Q: The target is an FkbM family methyltransferase from Campylobacterales.

Target sequence: MGIISKEIDGNKEVRKILGIPLLTTHKKQIQNSIRKRYKLFGIPVYQRKKKKYSNESILLNMQEKVNRVEYLIDSLWLSNLQNETFCGQLGQDALAYSILHKKKRGFFVDIGAHDGVNINNSYLFERLGWNGFCVEANPKTFEELKKNRKCDTYNLAIFSKNIGTTTLVASDSECSVLDTLELNLTQHHKGRLDELGQTKTFSVQTATFNEVMQNYPNIFHIDFMTLDVEGGEMEVLKGIDFDKYSFSVMTIEHNYTESKEQIIDFLHTKGYRVLLQNAWDIMFVKSLYVEYKY

Starting minibinder sequence: MSEQSKIHLSYAIVEIMLEIVDDAKILAGDNPEEYDKLYDWLADILSELTDDPEVQELVKKAKESKGEEKRKNLKEGLKIVRKSLKALL

Predicted starting complex, target first:
Amino acid sequence: MGIISKEIDGNKEVRKILGIPLLTTHKKQIQNSIRKRYKLFGIPVYQRKKKKYSNESILLNMQEKVNRVEYLIDSLWLSNLQNETFCGQLGQDALAYSILHKKKRGFFVDIGAHDGVNINNSYLFERLGWNGFCVEANPKTFEELKKNRKCDTYNLAIFSKNIGTTTLVASDSECSVLDTLELNLTQHHKGRLDELGQTKTFSVQTATFNEVMQNYPNIFHIDFMTLDVEGGEMEVLKGIDFDKYSFSVMTIEHNYTESKEQIIDFLHTKGYRVLLQNAWDIMFVKSLYVEYKY
Amino acid sequence: MSEQSKIHLSYAIVEIMLEIVDDAKILAGDNPEEYDKLYDWLADILSELTDDPEVQELVKKAKESKGEEKRKNLKEGLKIVRKSLKALL
Repeated sequence: MGIISKEIDGNKEVRKILGIPLLTTHKKQIQNSIRKRYKLFGIPVYQRKKKKYSNESILLNMQEKVNRVEYLIDSLWLSNLQNETFCGQLGQDALAYSILHKKKRGFFVDIGAHDGVNINNSYLFERLGWNGFCVEANPKTFEELKKNRKCDTYNLAIFSKNIGTTTLVASDSECSVLDTLELNLTQHHKGRLDELGQTKTFSVQTATFNEVMQNYPNIFHIDFMTLDVEGGEMEVLKGIDFDKYSFSVMTIEHNYTESKEQIIDFLHTKGYRVLLQNAWDIMFVKSLYVEYKY
Repeated sequence: MSEQSKIHLSYAIVEIMLEIVDDAKILAGDNPEEYDKLYDWLADILSELTDDPEVQELVKKAKESKGEEKRKNLKEGLKIVRKSLKALL
């Protein structure tokens, strides 16, 4: 077996982490939904306790858990052996690479790529020789992205539909860390912008994911998508034709917002399940590739 | 990858391994040796996660035994590592 090399310092590396890897909140939400359904129909909850999983169901769930351990170990092992080659803040690039069985050539999409290299989930895959593209709405940050990446880059705001030009609100600090479309502003964003000092506005062209994909007429499957647009994630997802395009792995930043549950519910309707919730990020996989838990 | 992130990932791995051991116990029923190969695979992973000599001794005992004794030694080692990782969270 020996999935993890003997050269790995187990005590030293065991003290390192990727964030909060547990499905605890999602598990509680599922349990609450089951109880809510039984309450509505007047069926006693204890009667449902007698319909436990069969041995066949337990076996399928155990096989899925074995697969999850293999993917997480590969992610941990790669992160320990190739630290400088991984750029993701939470190890999302390493985990995605492991889940994709170290695929030699694939297609990536990075929406909200920032400068394309610092704390970036897609740069690994470009360096591995994958094809793909990056999108960044902030025109100043986009100039750095274009300098730093060899893949196609787009200075666009991805939205649910093309509304022409709109306004991007950005902090006026040396390191722009909070950029959002004016249409997506919340009271929370306004408060954070005030704390960061002066703001600037920029004009930006909108597009849908589908419109950008017209530049790739033979691509219908995206191996890895990473999405971080500071509160616009649902609008990006609403603009995707999931009947035409499919995804193997998606990582989506929610920043502990109310949209987290909306994103999970929406992607469940499209055939994607949560693999891992990790601090401000959620990793999704296609449900057809993974056996059910429970 | 940050050090805190690797601790959380390692904790998640150990938690899932404990769930696998419990599922295998249920599935084995009256045949406690049914999943001995699975337990050996988990023991190998556990051995790579830590240098703790108490855990390494439990891994050795697990690999040298069969059935319920193998499972119990493995599970004890997993619990020690889980406790150590939880203290770092």

All structures and outcomes discussed here come from computation rather than measurement.

The first candidate is K6I+D23F, both in the binder's first helix. Lys6 rests against target Leu76 and hydrogen-bonds to Asn80, while binder Asp23 touches target Ile58 and Met62 and forms a salt bridge with Lys65. Which word fits its predicted binding: stronger or weaker?

A: Weaker, by a wide margin, and no reliable bound arrangement emerges. Neither hydrophobic replacement can make the original polar bond, which may explain the loss, though their effects cannot be separated.

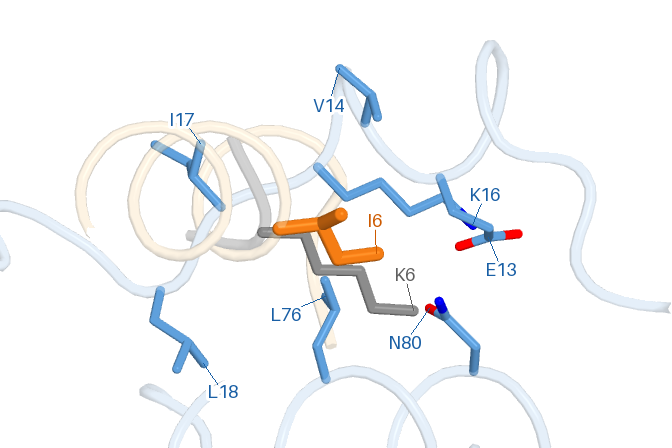
K6I, with the old side chain in gray, the new one in orange and target residues, including Leu18, Leu76 and Asn80, in blue. Dashes in these pictures mark polar contacts in a single prediction; the text goes by what most predictions agree on, which may be fewer bonds.

Q: Next is L9A+E19L+L49D. Binder Leu9 lies against target Leu72 and Leu76, binder Glu19 pairs with target Lys65, and Leu49, in the binder's second helix, grazes target Val14. Is this predicted to be a better or a worse binder?

A: A much worse binder than the start, with no dependable placement. Trimming a hydrophobic contact, removing a salt bridge and putting a charge where leucine sat could each contribute.

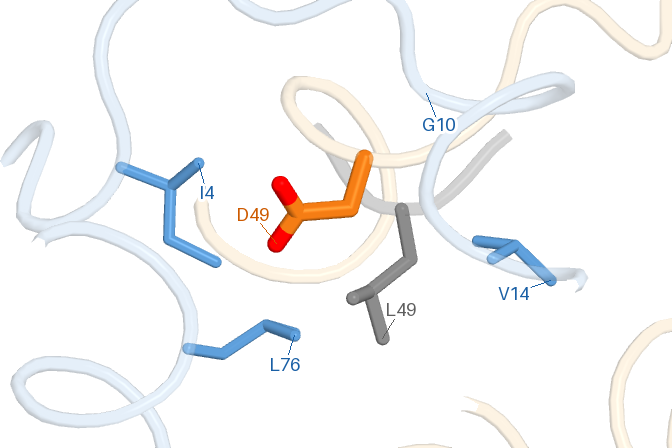
L49D overlaid on the earlier pose, with target Ile4, Val14 and Leu76.

Q: In I7R+L38N, the binder gives up Ile7, which touches target Arg15, and second-helix Leu38, which touches target Met62. Is it expected to become less sticky toward the target?

A: Yes, less sticky in the prediction. The binder shifts, and neither new residue keeps a consistent target contact. Arginine may be repelled by target Arg15, and polar asparagine is probably a poor partner for methionine.

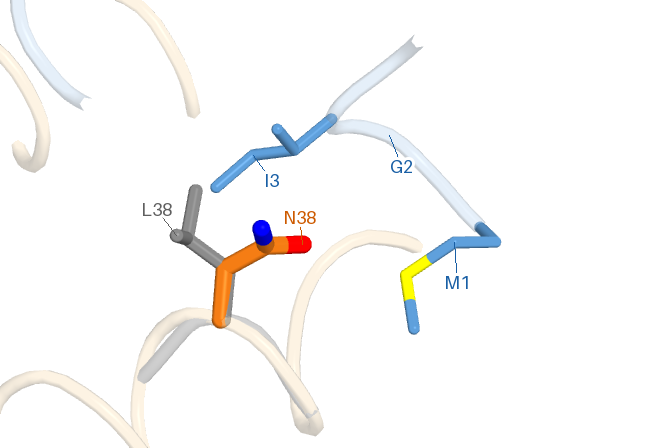
L38N, with the old binder overlaid on the new pose, near target Met1, Gly2 and Ile3.

Q: H8D+A24V changes the binder's first helix, where His8 has no lasting target contact and Ala24 only brushes target Met62. True or false: this weakens predicted binding.

A: True, it is modelled as weaker, and its placement becomes uncertain. The sparse original contacts do not explain why.

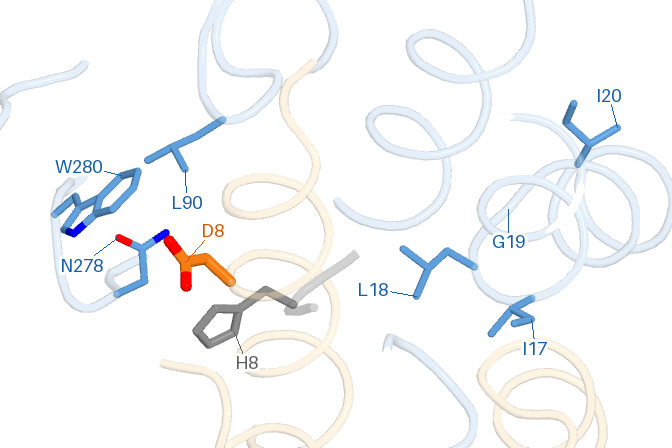
H8D, with target Leu18, Ile20, Leu90 and Asn278.

Q: Then comes Q4D+S5L+K6I. In the binder, Gln4 holds no stable contact, Ser5 skims target Gln89 and Leu90, and Lys6 meets target Leu76 and Asn80. Does this candidate outperform the current lead, still the start, in predicted binding?

A: No, it underperforms, without a convincing pose. Both candidates containing K6I lose ground, which casts suspicion on that mutation without isolating it. Leucine at position 5 might also crowd the neighboring target loop.

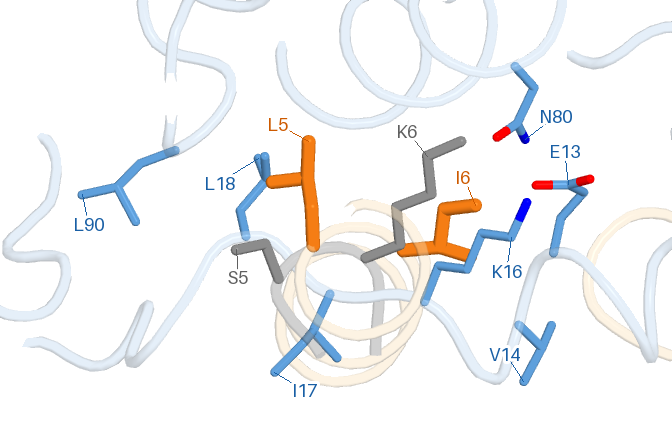
K6I and S5L overlaid on the earlier pose, with target Leu18, Asn80 and Leu90.

Q: D23Y alone replaces the aspartate that touches target Ile58 and Met62 and pairs with Lys65. Is it predicted to bind more tightly than the current lead?

A: No, computed binding is weaker, and the bound position is unresolved. Tyrosine removes the negative charge and adds bulk. Together with the earlier phenylalanine candidate, this suggests that a small acid suits the spot beside target Lys65 better than an aromatic ring.

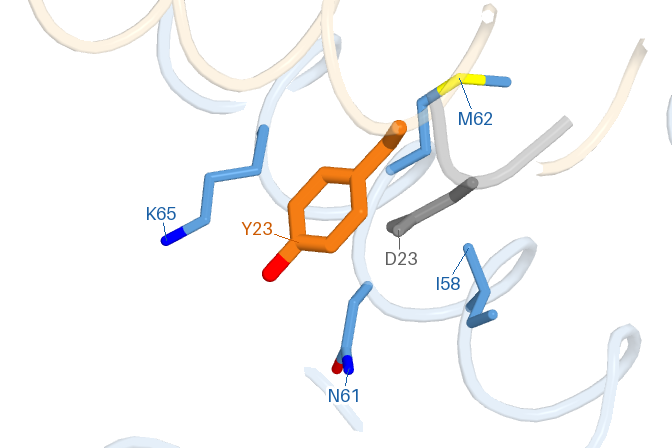
D23Y, with target Ile58, Asn61, Met62 and Lys65.

Q: I13A shortens a side chain in the middle of the binder's first helix, where isoleucine presses on target Leu72 and Ile73. Pick the word for its predicted binding: stronger or weaker?

A: Stronger, so I13A becomes the current lead. Binder Ala13 keeps the contact with target Leu72 but loses Ile73. The binder repositions, and its Met1 backbone gains a hydrogen bond to target Asn83. The smaller side chain may let the two helices settle together more comfortably, even at the cost of a hydrophobic contact.

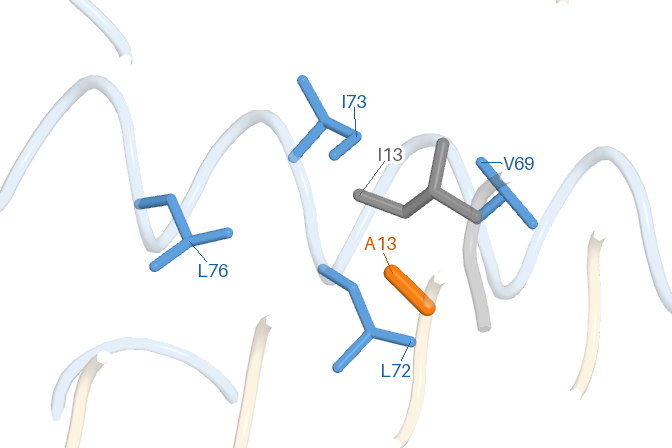
I13A, with target Val69, Leu72, Ile73 and Leu76.

Q: On that lead, I16L alters the next helical turn, where binder Ile16 sits against target Lys65, Arg68 and Val69. Does the prediction make it a better or a worse binder?

A: Neither; it stays comparable, and the mutation is not kept. Although the pose moves, leucine touches the same residues, suggesting that branching matters little between these equally sized side chains.

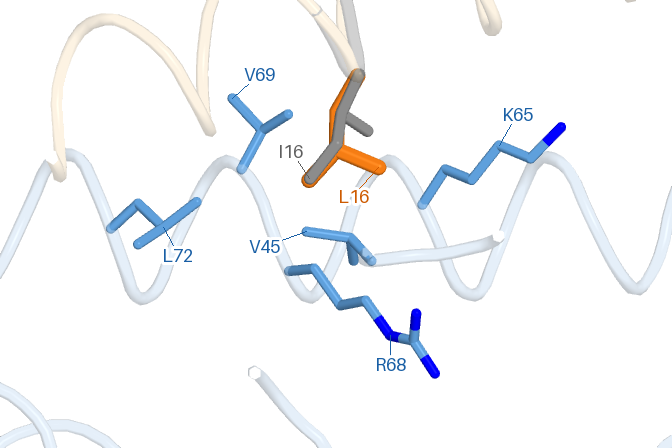
I16L, with the old binder overlaid on the new pose, beside target Lys65, Arg68 and Val69.

Q: Now S5A+K37Y. In the current lead, binder Ser5 hydrogen-bonds to the backbone of target Gln89 and touches Leu90, while Lys37, in the binder's second helix, contacts target Ile17. Does the modelled binder become less sticky?

A: No, it is predicted to be stickier, and both mutations carry forward. In a shifted pose, binder Ala5 stays against target Leu90 and binder Tyr37 meets target Ser33. The serine hydrogen bond goes, as does the one from binder Met1 to target Asn83. Alanine favors helices and suits a leucine neighbor, while tyrosine offers a broad packing surface, so either might be responsible.

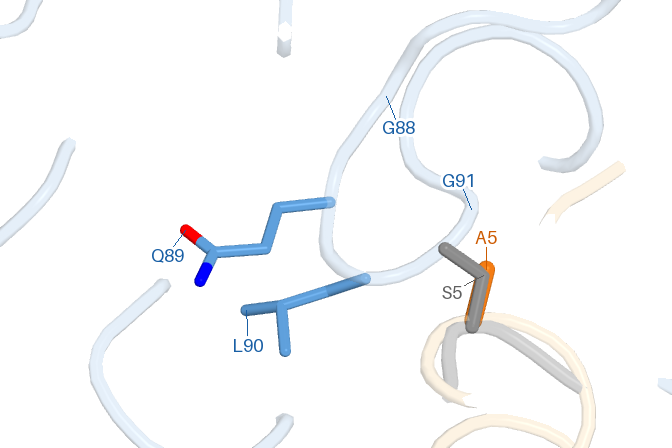
S5A, with the old binder overlaid on the new pose, beside target Gly88, Gln89, Leu90 and Gly91.

Q: E19Q neutralizes binder Glu19, which lies against target Lys65 and forms a salt bridge with it. True or false: the predicted binding weakens.

A: False; it barely shifts, and the current lead keeps glutamate. Binder Gln19 still touches target Lys65 without the salt bridge, so that charge pair seems to add little in this design.

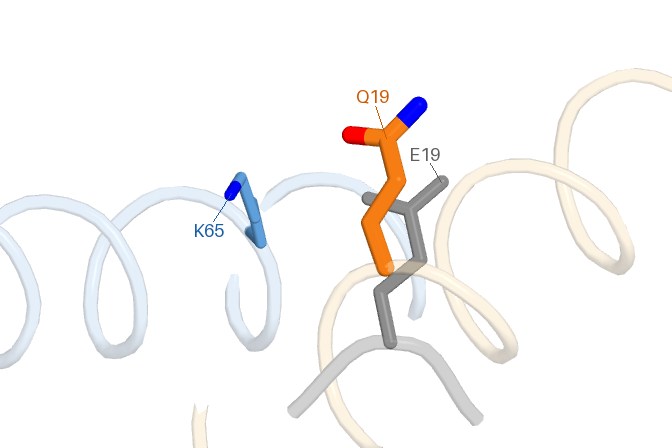
E19Q, with target Lys65.

Q: I80W puts a large ring in the binder's fourth helix, where Ile80 makes no regular target contact. Is it computed to outperform the current lead at binding?

A: No, they perform alike, and it is not adopted. Binder Trp80 also stays off the target, which probably explains the indifference. The pose adjusts and binder Leu49 picks up target Ile3, with no evident benefit.

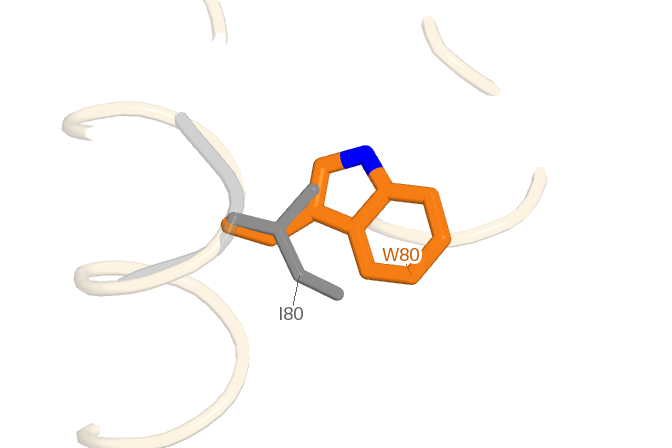
I80W, with the old binder overlaid on the new pose and no target residue near enough to draw.

Q: Consider E3D+I16T+K83A. Binder Glu3 grazes target Arg15, binder Ile16 contacts target Lys65, Arg68 and Val69, and Lys83, in the binder's fourth helix, has no persistent target partner. Is binding expected to be tighter than the current lead's?

A: Yes, it is predicted to bind more tightly, and it takes the lead. Binder Thr16 retains the same neighbors, while Asp3 and Ala83 hold no stable target contacts. As the binder moves, its Met1 backbone forms hydrogen bonds with target Asn83, and its Glu19 gains a salt bridge to target Arg68. Smaller, more polar threonine may suit a site bordered by charged residues, but its contribution is not isolated.

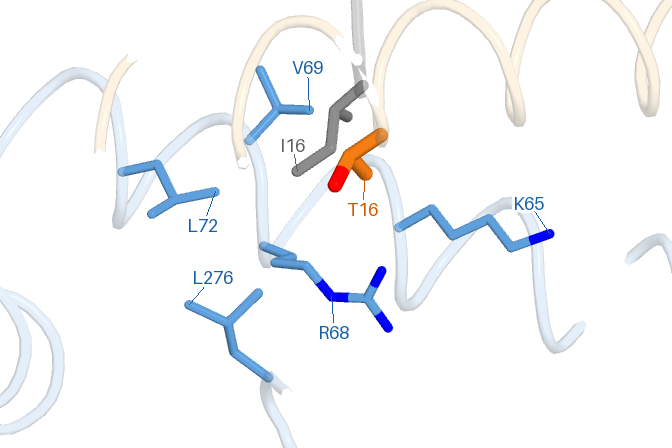
I16T, with target Lys65, Arg68, Val69, Leu72 and Leu276.

Q: A5M lengthens binder Ala5, which rests on target Leu90. Which describes the predicted binding: stronger or weaker?

A: Far weaker, so alanine stays. Binder Met5 reaches target Ser79, Phe86 and Gly91 in place of Leu90, and binder Met1 loses a backbone hydrogen bond to target Asn83. The long side chain probably crowds this loop region and disturbs the binder's N-terminus, in keeping with the loss for the candidate containing S5L. Reaching more residues need not mean a better fit.

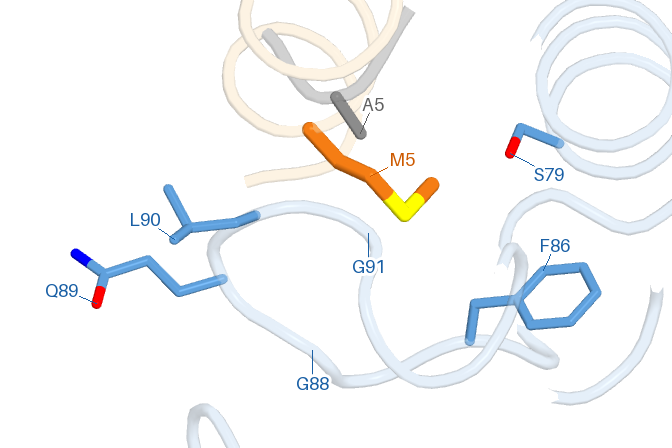
A5M, with target Ser79, Phe86, Leu90 and Gly91.

Q: In L9R+L38F+L49V, the binder changes Leu9, now against target Leu76 and Gly91; its Leu38, against target Met62; and its Leu49, lightly touching target Ile20, Ile73 and Leu76. Would you expect a better or a worse binder?

A: A far worse one by prediction, with no trustworthy pose, so the current lead stands. Arginine may bury a charge at a hydrophobic contact. Both candidates replacing binder Leu9 fall sharply, but both also change Leu49 and another position, so the cause remains open.

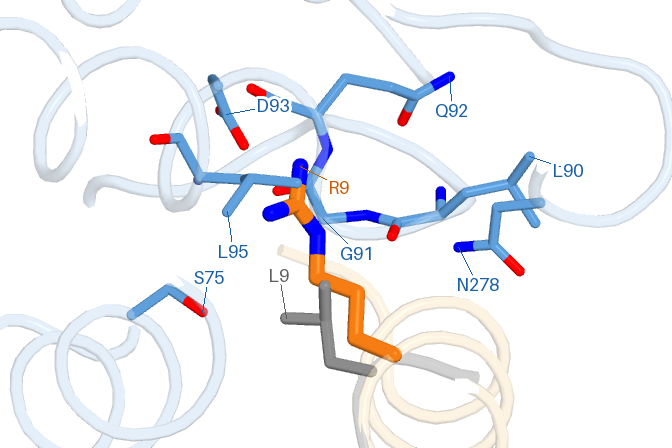
L9R overlaid on the earlier pose, with target Ser75, Leu90, Gly91 and Leu95.

Q: Which design comes out best overall?

A: The one carrying E3D+S5A+I13A+I16T+K37Y+K83A. Its predicted binding is far better than the start's, and its interface is modelled with confidence.

Final sequence: MSDQAKIHLSYAAVETMLEIVDDAKILAGDNPEEYDYLYDWLADILSELTDDPEVQELVKKAKESKGEEKRKNLKEGLKIVRASLKALL

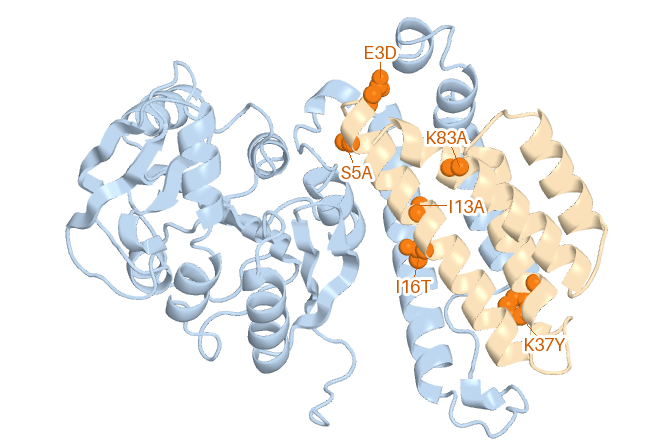
The whole final complex, with the target in pale blue, the binder in pale orange and side chains that differ from the start as orange spheres.

Q: What does this target want from a binder?

A: The predictions favor a first helix lying along the target's largely hydrophobic helical face. Binder Leu27, Ile20 and Met17 cover the stretch from target Ile58 to Val69, and binder Lys6 and Leu9 meet target Leu76. The binder's second helix adds Tyr35 and Leu38 on target Met62, Trp41 on target Val66 and Val69, and Ile45 on target Ile73. Binder Tyr37 ends up on target Leu40, and the binder's Met1 backbone bonds to target Asn83. Several of these positions are never varied, so their roles rest on modelled contacts alone.

Small side chains are favored at binder positions 5 and 13, facing target Leu90 and Leu72. Position 16 accepts isoleucine or leucine, with threonine in the best combination. Beside target Lys65, aspartate is favored at binder position 23, while position 19 tolerates glutamine in the design where it is tried.

The predictions argue against bulk at binder position 5 and aromatic rings at 23. Less certainly, because those mutations come in groups, they also discourage replacing binder Lys6, Leu9, Leu38 or Leu49.